Side-chain changes in a minibinder designed against a ribonuclease P protein

The starting design was a helical minibinder of 79 residues, modelled with its second and third helices lying against the ribonuclease P protein component from Hoyosella.

Target sequence: MLPPANRIRSHREFTKTVRGGVKVGQRDIVLYILRSDETELARTGGPRFGLIVSKAVGNAVERHRVSRVLRHAISRVCANVDWRADVVVRALPRSRDSSYFEMIHQLERGLSRADVLAGAR

Starting binder sequence: RRRRRRLLLNGGAENEEEAEEAFQAMEDYRDRIINSDDPEEAEDDYDFIEGASNFYVLELGIDEEYADEFLDDLRRALQ

Backbone model:
């Protein structure tokens, strides 16, 4: 779905984002957002995303659906996200009933509140 | 020991180091949670590592059955 350059791919990056980033709650998801202050271009692939869809969300079928819906929604918003941002998206139990459009909306609201969406630089 | 760990993880070169770090983080959190004298802190640590283990399985090649067993053990210890 997302290219490797747009995925969080290490324990260190995941931990920094969840423990050190800002936490932004929405109805069906929580966002953890960390924006680098660095101006260097060591990061050339754009924003990076990670997912948490744990057993609290539901059974294996339900979790797979939520993961797919979230990945599609992230793909849709990715181009409008600050290239320096690392974002971990945690699905809450209510996400089991969330639609694709509701996920897009919540992602956009949360990212905007953290000032990393659309013109946020 | 290290050679056996690398074979057991069976990760490609690209994920090998990250998978080893993830596995070590899980074992470190196991020790922190099981040996904790602060129930609130143990619950916070569990909440973190539960999410992280899901991420490790999906992105870093950590074995799903291992992660499931790991979380079951911790949940039992917190009861």
């Amino acid at each position: 779905m997302l290219p490797p350059a747009n995925r969080i791919r290490s324990h260190r990056e995941f931990t920094k984002t969840v423990r050190g980033g800002v936490k932004v709650g929405q109805r069906d998801i929580v966002l953890y957002i960390l924006r680098s202050d660095e101006t260097e271009l060591a990061r050339t692939g754009g924003p990076r995303f990670g997912l948490i869809v744990s057993k609290a969300v539901g059974n294996a079928v339900e979790r797979h659906r939520v993961s797919r819906v979230l990945r599609h929604a992230i793909s849709r918003v990715c181009a409008n996200v600050d290239w320096r941002a690392d974002v971990v998206v945690r699905a809450l139990p209510r996400s089991r009933d969330s639609s694709y459009f509701e996920m897009i909306h919540q992602l956009e609201r949360g990212l905007s509140r953290a000032d990393v969406l659309a013109g946020a630089r | 020991r290290r050679r056996r760990r690398r074979l057991l993880l069976n990760g490609g070169a690209e994920n090998e180091e990250e998978a080893e770090e993830a596995f070590q983080a899980m074992e470190d959190y196991r020790d922190r949670i099981i040996n904790s004298d602060d129930p609130e802190e143990a619950e916070d640590d569990y909440d973190f590592i539960e999410g992280a283990s899901n991420f490790y399985v999906l992105e870093l090649g950590i074995d799903e059955e291992y992660a499931d067993e790991f979380l079951d053990d911790l949940r039992r210890a917190l009861q």

On binder helix 3, F48, A52 and F55 gathered around target F14, while Y56 hydrogen-bonded to target H11. Acidic side chains met the basic surface nearby, with binder D45 paired to target R19, E59 to target R7 and D68 to target K55. All structures and binding effects described here are computational estimates and would have to be confirmed by experiment. Each mutant was made from, and compared with, the running best, initially the starting design.

E21D/D45G/Y56F was expected to be a much weaker binder and could not be placed reliably on the target. Binder D45 had formed the salt bridge to target R19, Y56 had bonded to target H11, and E21 had only grazed that histidine. Removing both the D45 carboxylate and the Y56 hydroxyl probably cost useful polar contacts, though their effects could not be separated.

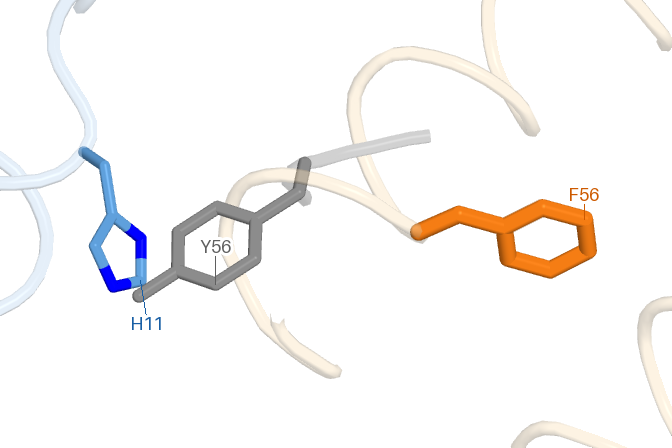
Y56F beside target H11, with the old side chain in gray, the new one in orange and target residues in blue. Each close-up shows one of several predicted models, with close polar atoms joined by dashes; the text follows the consensus of the predictions, so the two can differ.

G12D/G51L/E69D was predicted to be beneficial and became the running best. On binder helix 3, G51 had only skimmed target F14, I52 and R90, whereas leucine packed against target I52. Neither position 12, in a loop, nor position 69, on helix 4, had a steady target contact before or after. Added hydrophobic packing and leucine's greater helix preference are plausible explanations, but G51L was not tested alone. The gain came despite the loss of contacts from binder N54 to the target V53 backbone, E59 to target R7 and L60 to target S10.

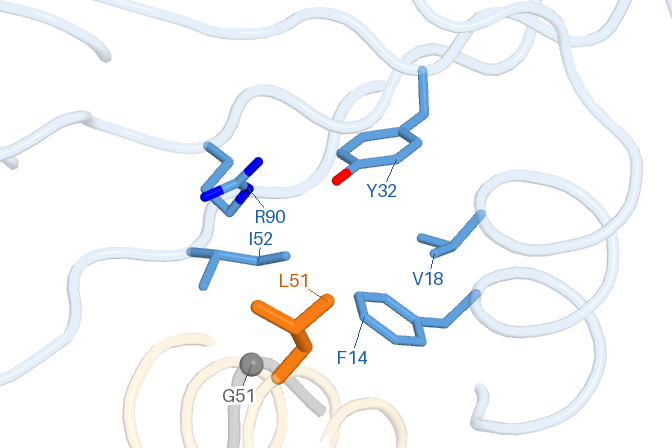
G51L with target F14, V18, Y32, I52 and R90.

Predicted binding was far weaker for D44N/F48N/L58N. Binder F48 had packed against target F14, T15, V18 and R19, but asparagine merely brushed R19, and the nearby salt bridge from binder D45 disappeared. Position 44 lost a marginal contact with R19. Position 58 traded packing on target L51 and V53 for hydrogen bonds to target V53 and R71, which apparently could not make up for uncovering the hydrophobic patch under F48.

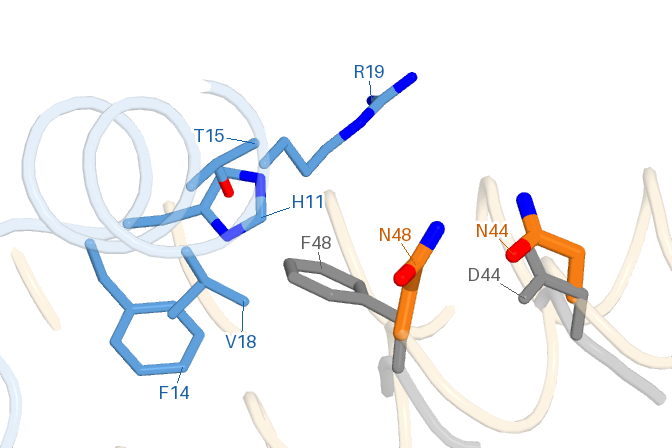
F48N and D44N with target H11, F14, T15, V18 and R19.

E21W/F48M also gave a large predicted loss. In the running best, E21 on binder helix 2 packed on target H11 and hydrogen-bonded to its backbone; tryptophan rested on target S10 instead. Methionine at 48 still reached target T15, V18 and R19 but no longer F14. The lost hydrogen bond, the lost aromatic contact or both may have been responsible.

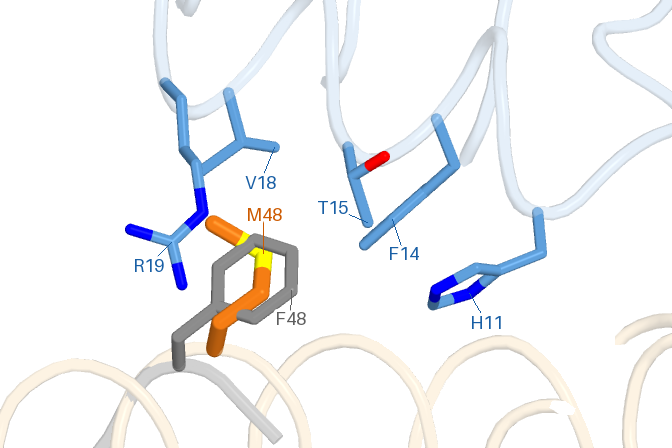
F48M with target H11, F14, T15, V18 and R19.

E21K/E59D was predicted to be strongly deleterious. Lysine at binder position 21 made no steady contact and brought positive charge toward an already basic surface. Binder E59, which in the running best bonded to the target L51 backbone and formed a salt bridge with target R71, kept neither interaction as aspartate. Since the charge at 59 was unchanged, the shorter side chain probably lacked the reach.

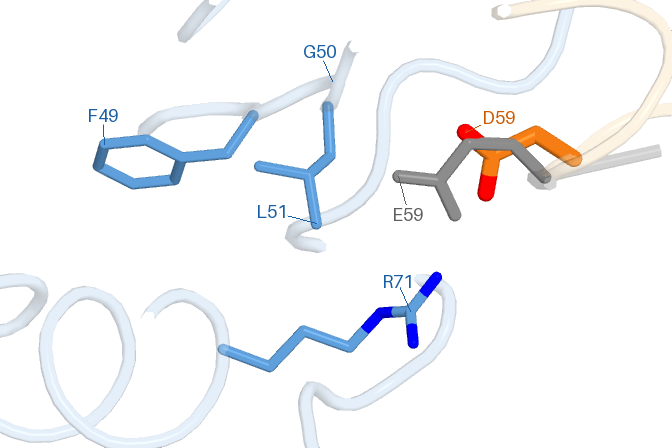
E59D with target F49, G50, L51 and R71.

F48V/A52F was expected to bind much more weakly, and no dependable complex emerged. Both binder positions had packed on target F14. Valine offers much less surface than the ring it replaced, and phenylalanine may have crowded the space that alanine occupied. Moving the aromatic ring one turn along the helix did not appear to be a workable exchange.

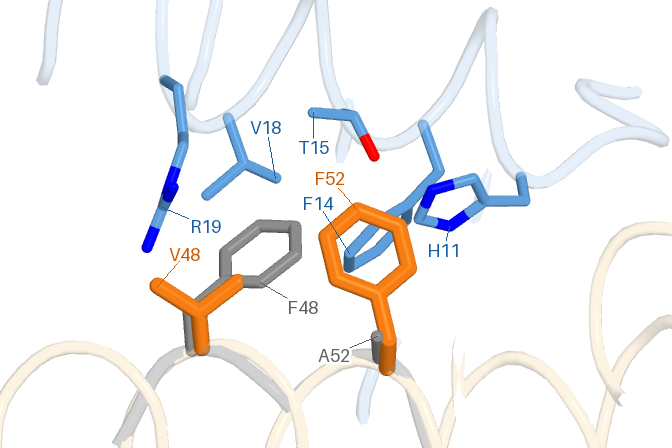
F48V/A52F laid onto the earlier design's pose, with target H11, F14, T15, V18 and R19.

For A52L/D68W, predicted binding was again far weaker, with the binder's placement uncertain. Leucine added bulk where binder A52 had met target F14, and tryptophan removed the charge that had paired D68 on helix 4 with target K55. Either crowding or the missing salt bridge could account for the result.

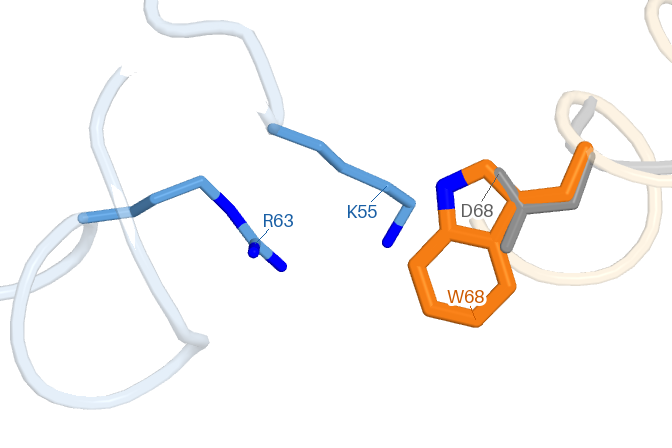
D68W laid onto the earlier design's pose, with target K55 and R63.

A large predicted loss accompanied E21N/A52N, which likewise had no reliable binding arrangement. Asparagine is shorter than binder E21 and uncharged, so it may have been unable to keep the bond to the target H11 backbone. At 52 it put a larger, polar group where a methyl group had met the nonpolar ring of target F14.

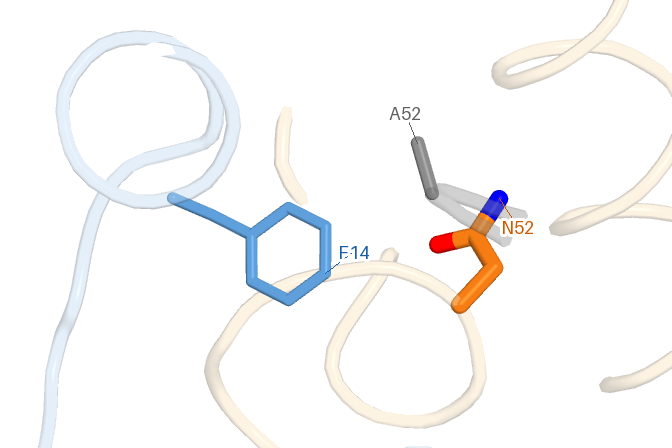
A52N beside target F14.

A25H/Y29E/F55I was predicted to be highly deleterious and left the complex poorly defined. On binder helix 2, A25 had packed on target H11 and Y29 had hydrogen-bonded to target R19; on helix 3, F55 had packed on target I8 and F14. Histidine may have been too large, and isoleucine lacks a flat aromatic face. Glutamate could in principle pair with R19, but it did not rescue the combination.

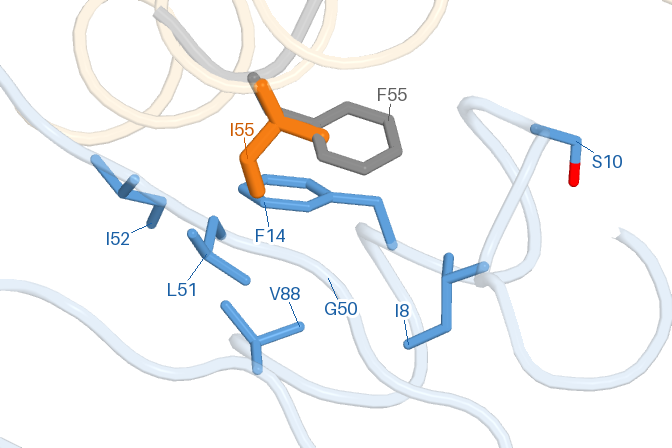
F55I laid onto the earlier design's pose, with target residues including I8, F14 and I52.

A22Q/Y56S was expected to be a far weaker binder, and its position on the target was unresolved. Binder A22 had only lightly touched target H11, whereas Y56 had both packed on it and hydrogen-bonded to it. Serine retains a hydroxyl but lacks the ring that holds it out toward the histidine. This is a plausible cause, although the larger glutamine at 22 may have contributed.

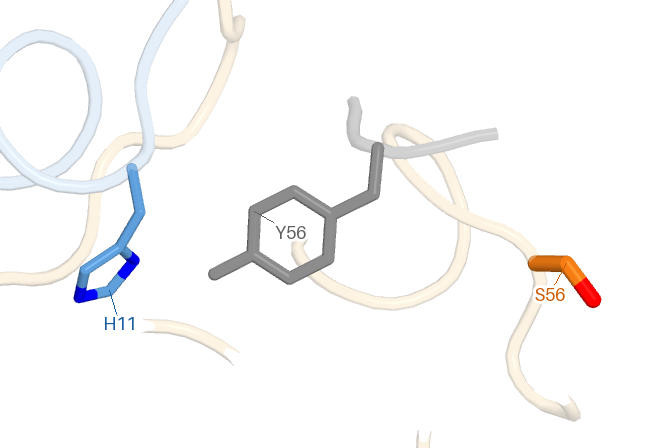
Y56S laid onto the earlier design's pose, beside target H11.

Predicted binding was much weaker with E21Y/E59V, for which no trustworthy complex was obtained. The changes removed the binder carboxylates that had engaged the target H11 backbone and the target L51 backbone and R71, respectively. Valine has no polar side-chain group and tyrosine has a very different shape, so neither was likely to reproduce those interactions.

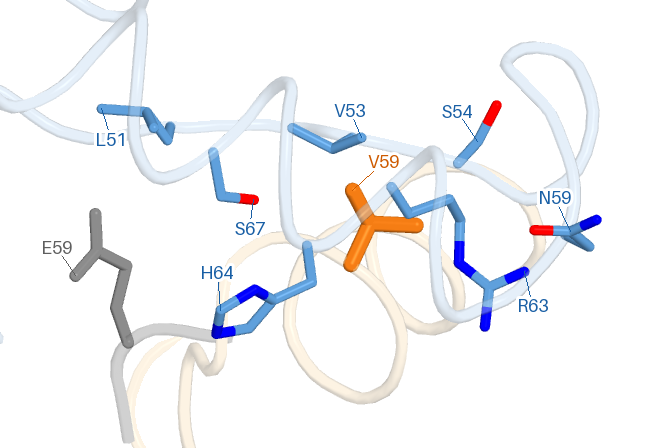
E59V laid onto the earlier design's pose, with target residues including L51, V53, R63 and S67.

A52P/F55I produced a severe predicted loss and could not be positioned with confidence. Binder A52 had packed on target F14, and F55 on target I8 and F14. Proline cannot donate a backbone hydrogen bond and may have distorted helix 3 at the center of the interface, while isoleucine removed a neighboring aromatic ring.

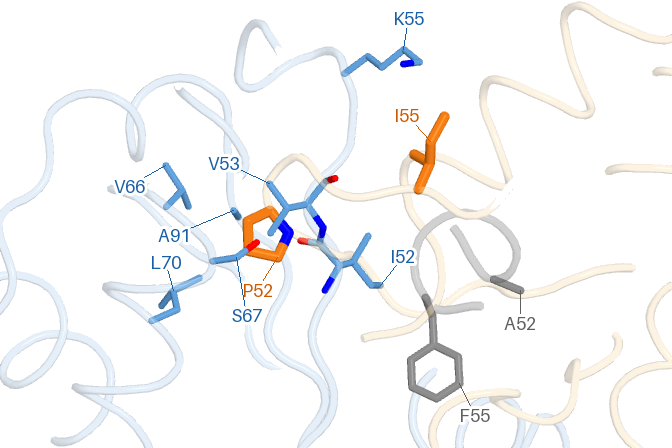
F55I and A52P laid onto the earlier design's pose, with target residues including I52, V53 and K55.

A52Y/L60V was predicted to be strongly deleterious. Tyrosine at binder position 52 kept the contact with target F14 and also reached target H11. However, binder Y56 gave up its packing and original hydrogen bond with H11, bonding instead to the backbone of target R9 and H11. Binder E18 left target S10, and valine at 60 lost the packing that leucine had made on target R9. The new ring seems to have competed with Y56 for space, suggesting that an added contact can cost an existing one.

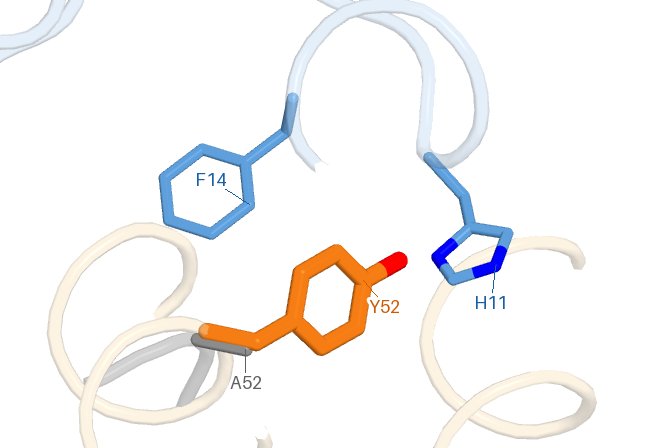
A52Y with target H11 and F14.

L51Y/L58A/E59Q was expected to bind far more weakly, and the binder shifted on the target. Tyrosine at binder position 51 kept the packing on target I52 and added target R90. Alanine at 58 retained only a faint contact with target L51, and glutamine at 59 lost both the bond to that residue's backbone and the salt bridge to target R71. Binder E64 also separated from target K55. The extra aromatic contact apparently did not offset these losses.

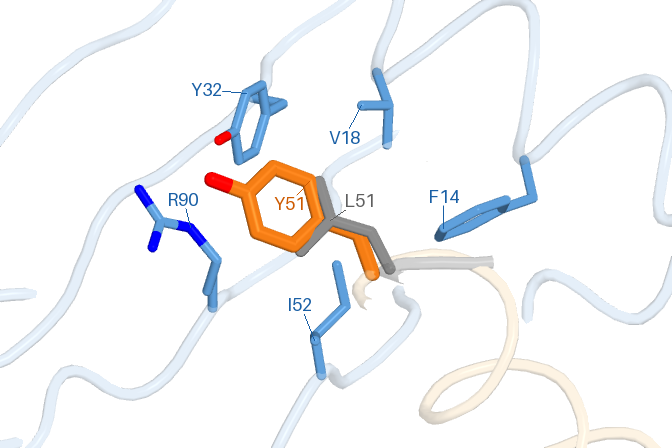
L51Y with target F14, V18, Y32, I52 and R90.

Predicted binding was stronger for N54A/L58E, which became the running best. Binder position 54 packed on target S54 both before and after the change. At 58, glutamate exchanged leucine's packing on target L51 and V53 for a hydrogen bond to target S67 and a salt bridge to target R71, joining binder E59 at that arginine. Charge complementarity is a reasonable explanation, consistent with the losses in mutants carrying uncharged asparagine or alanine at 58. Alanine at 54 may also have helped by favoring the helix.

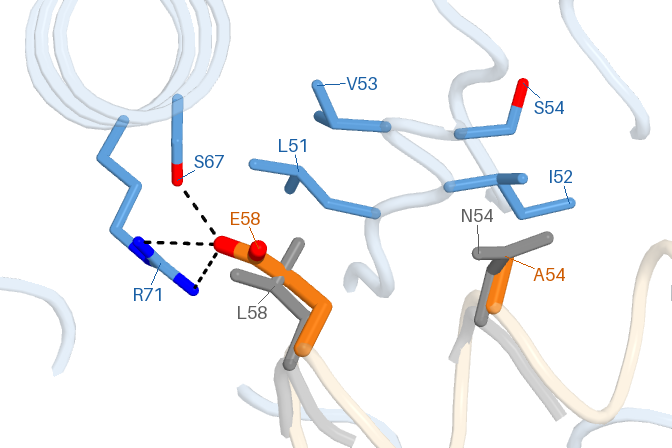
L58E and N54A with target L51, I52, V53, S54, S67 and R71.

L51N/F55Y gave a large predicted loss and no well-defined complex. Binder L51 had packed on target I52, and F55 on target I8 and F14. Both changes introduced polar groups at these hydrophobic contacts, where shedding water without gaining a hydrogen-bond partner would probably be costly.

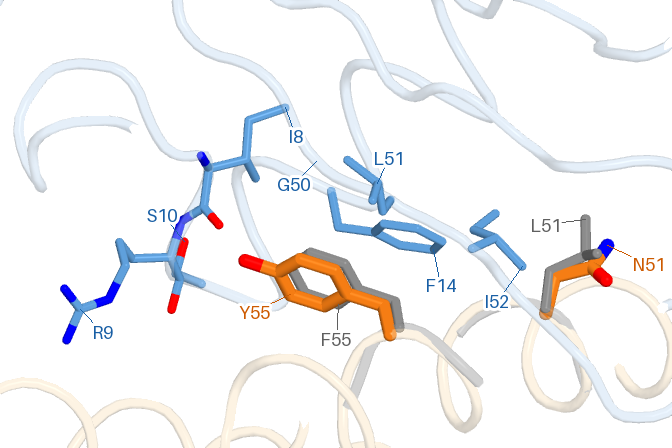
F55Y and L51N laid onto the earlier design's pose, with target residues including I8, F14 and I52.

The best design overall carried G12D/G51L/N54A/L58E/E69D. It was expected to be a much stronger binder than the starting design, and its interface was modelled with confidence.

Final binder sequence: RRRRRRLLLNGDAENEEEAEEAFQAMEDYRDRIINSDDPEEAEDDYDFIELASAFYVEELGIDEEYADDFLDDLRRALQ

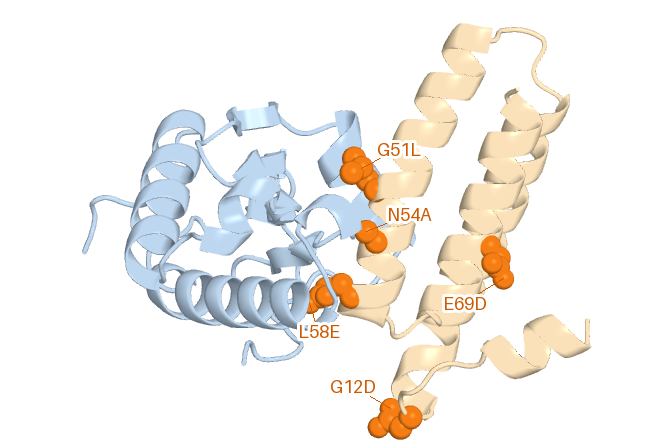
The whole final complex, with the target in pale blue, the binder in pale orange and side chains that differ from the start as orange spheres.

Because every mutant combined changes, preferences at single positions remain inferences. The predictions favor a hydrophobic center on binder helix 3, with phenylalanines at 48 and 55 and a small alanine at 52 around target F14, and leucine at 51 against target I52. At target H11, they favor a binder tyrosine at 56 and a glutamate at 21. Around this center, they favor acidic binder residues facing the target's positive charges: D45 at R19, full-length glutamates at 58 and 59 at R71, and E64 and D68 near R63 and K55. They disfavor enlarging binder position 52 or placing proline there, replacing the central aromatic rings, adding polar groups to the hydrophobic center, and shortening, neutralizing or reversing the charge of the interface glutamates.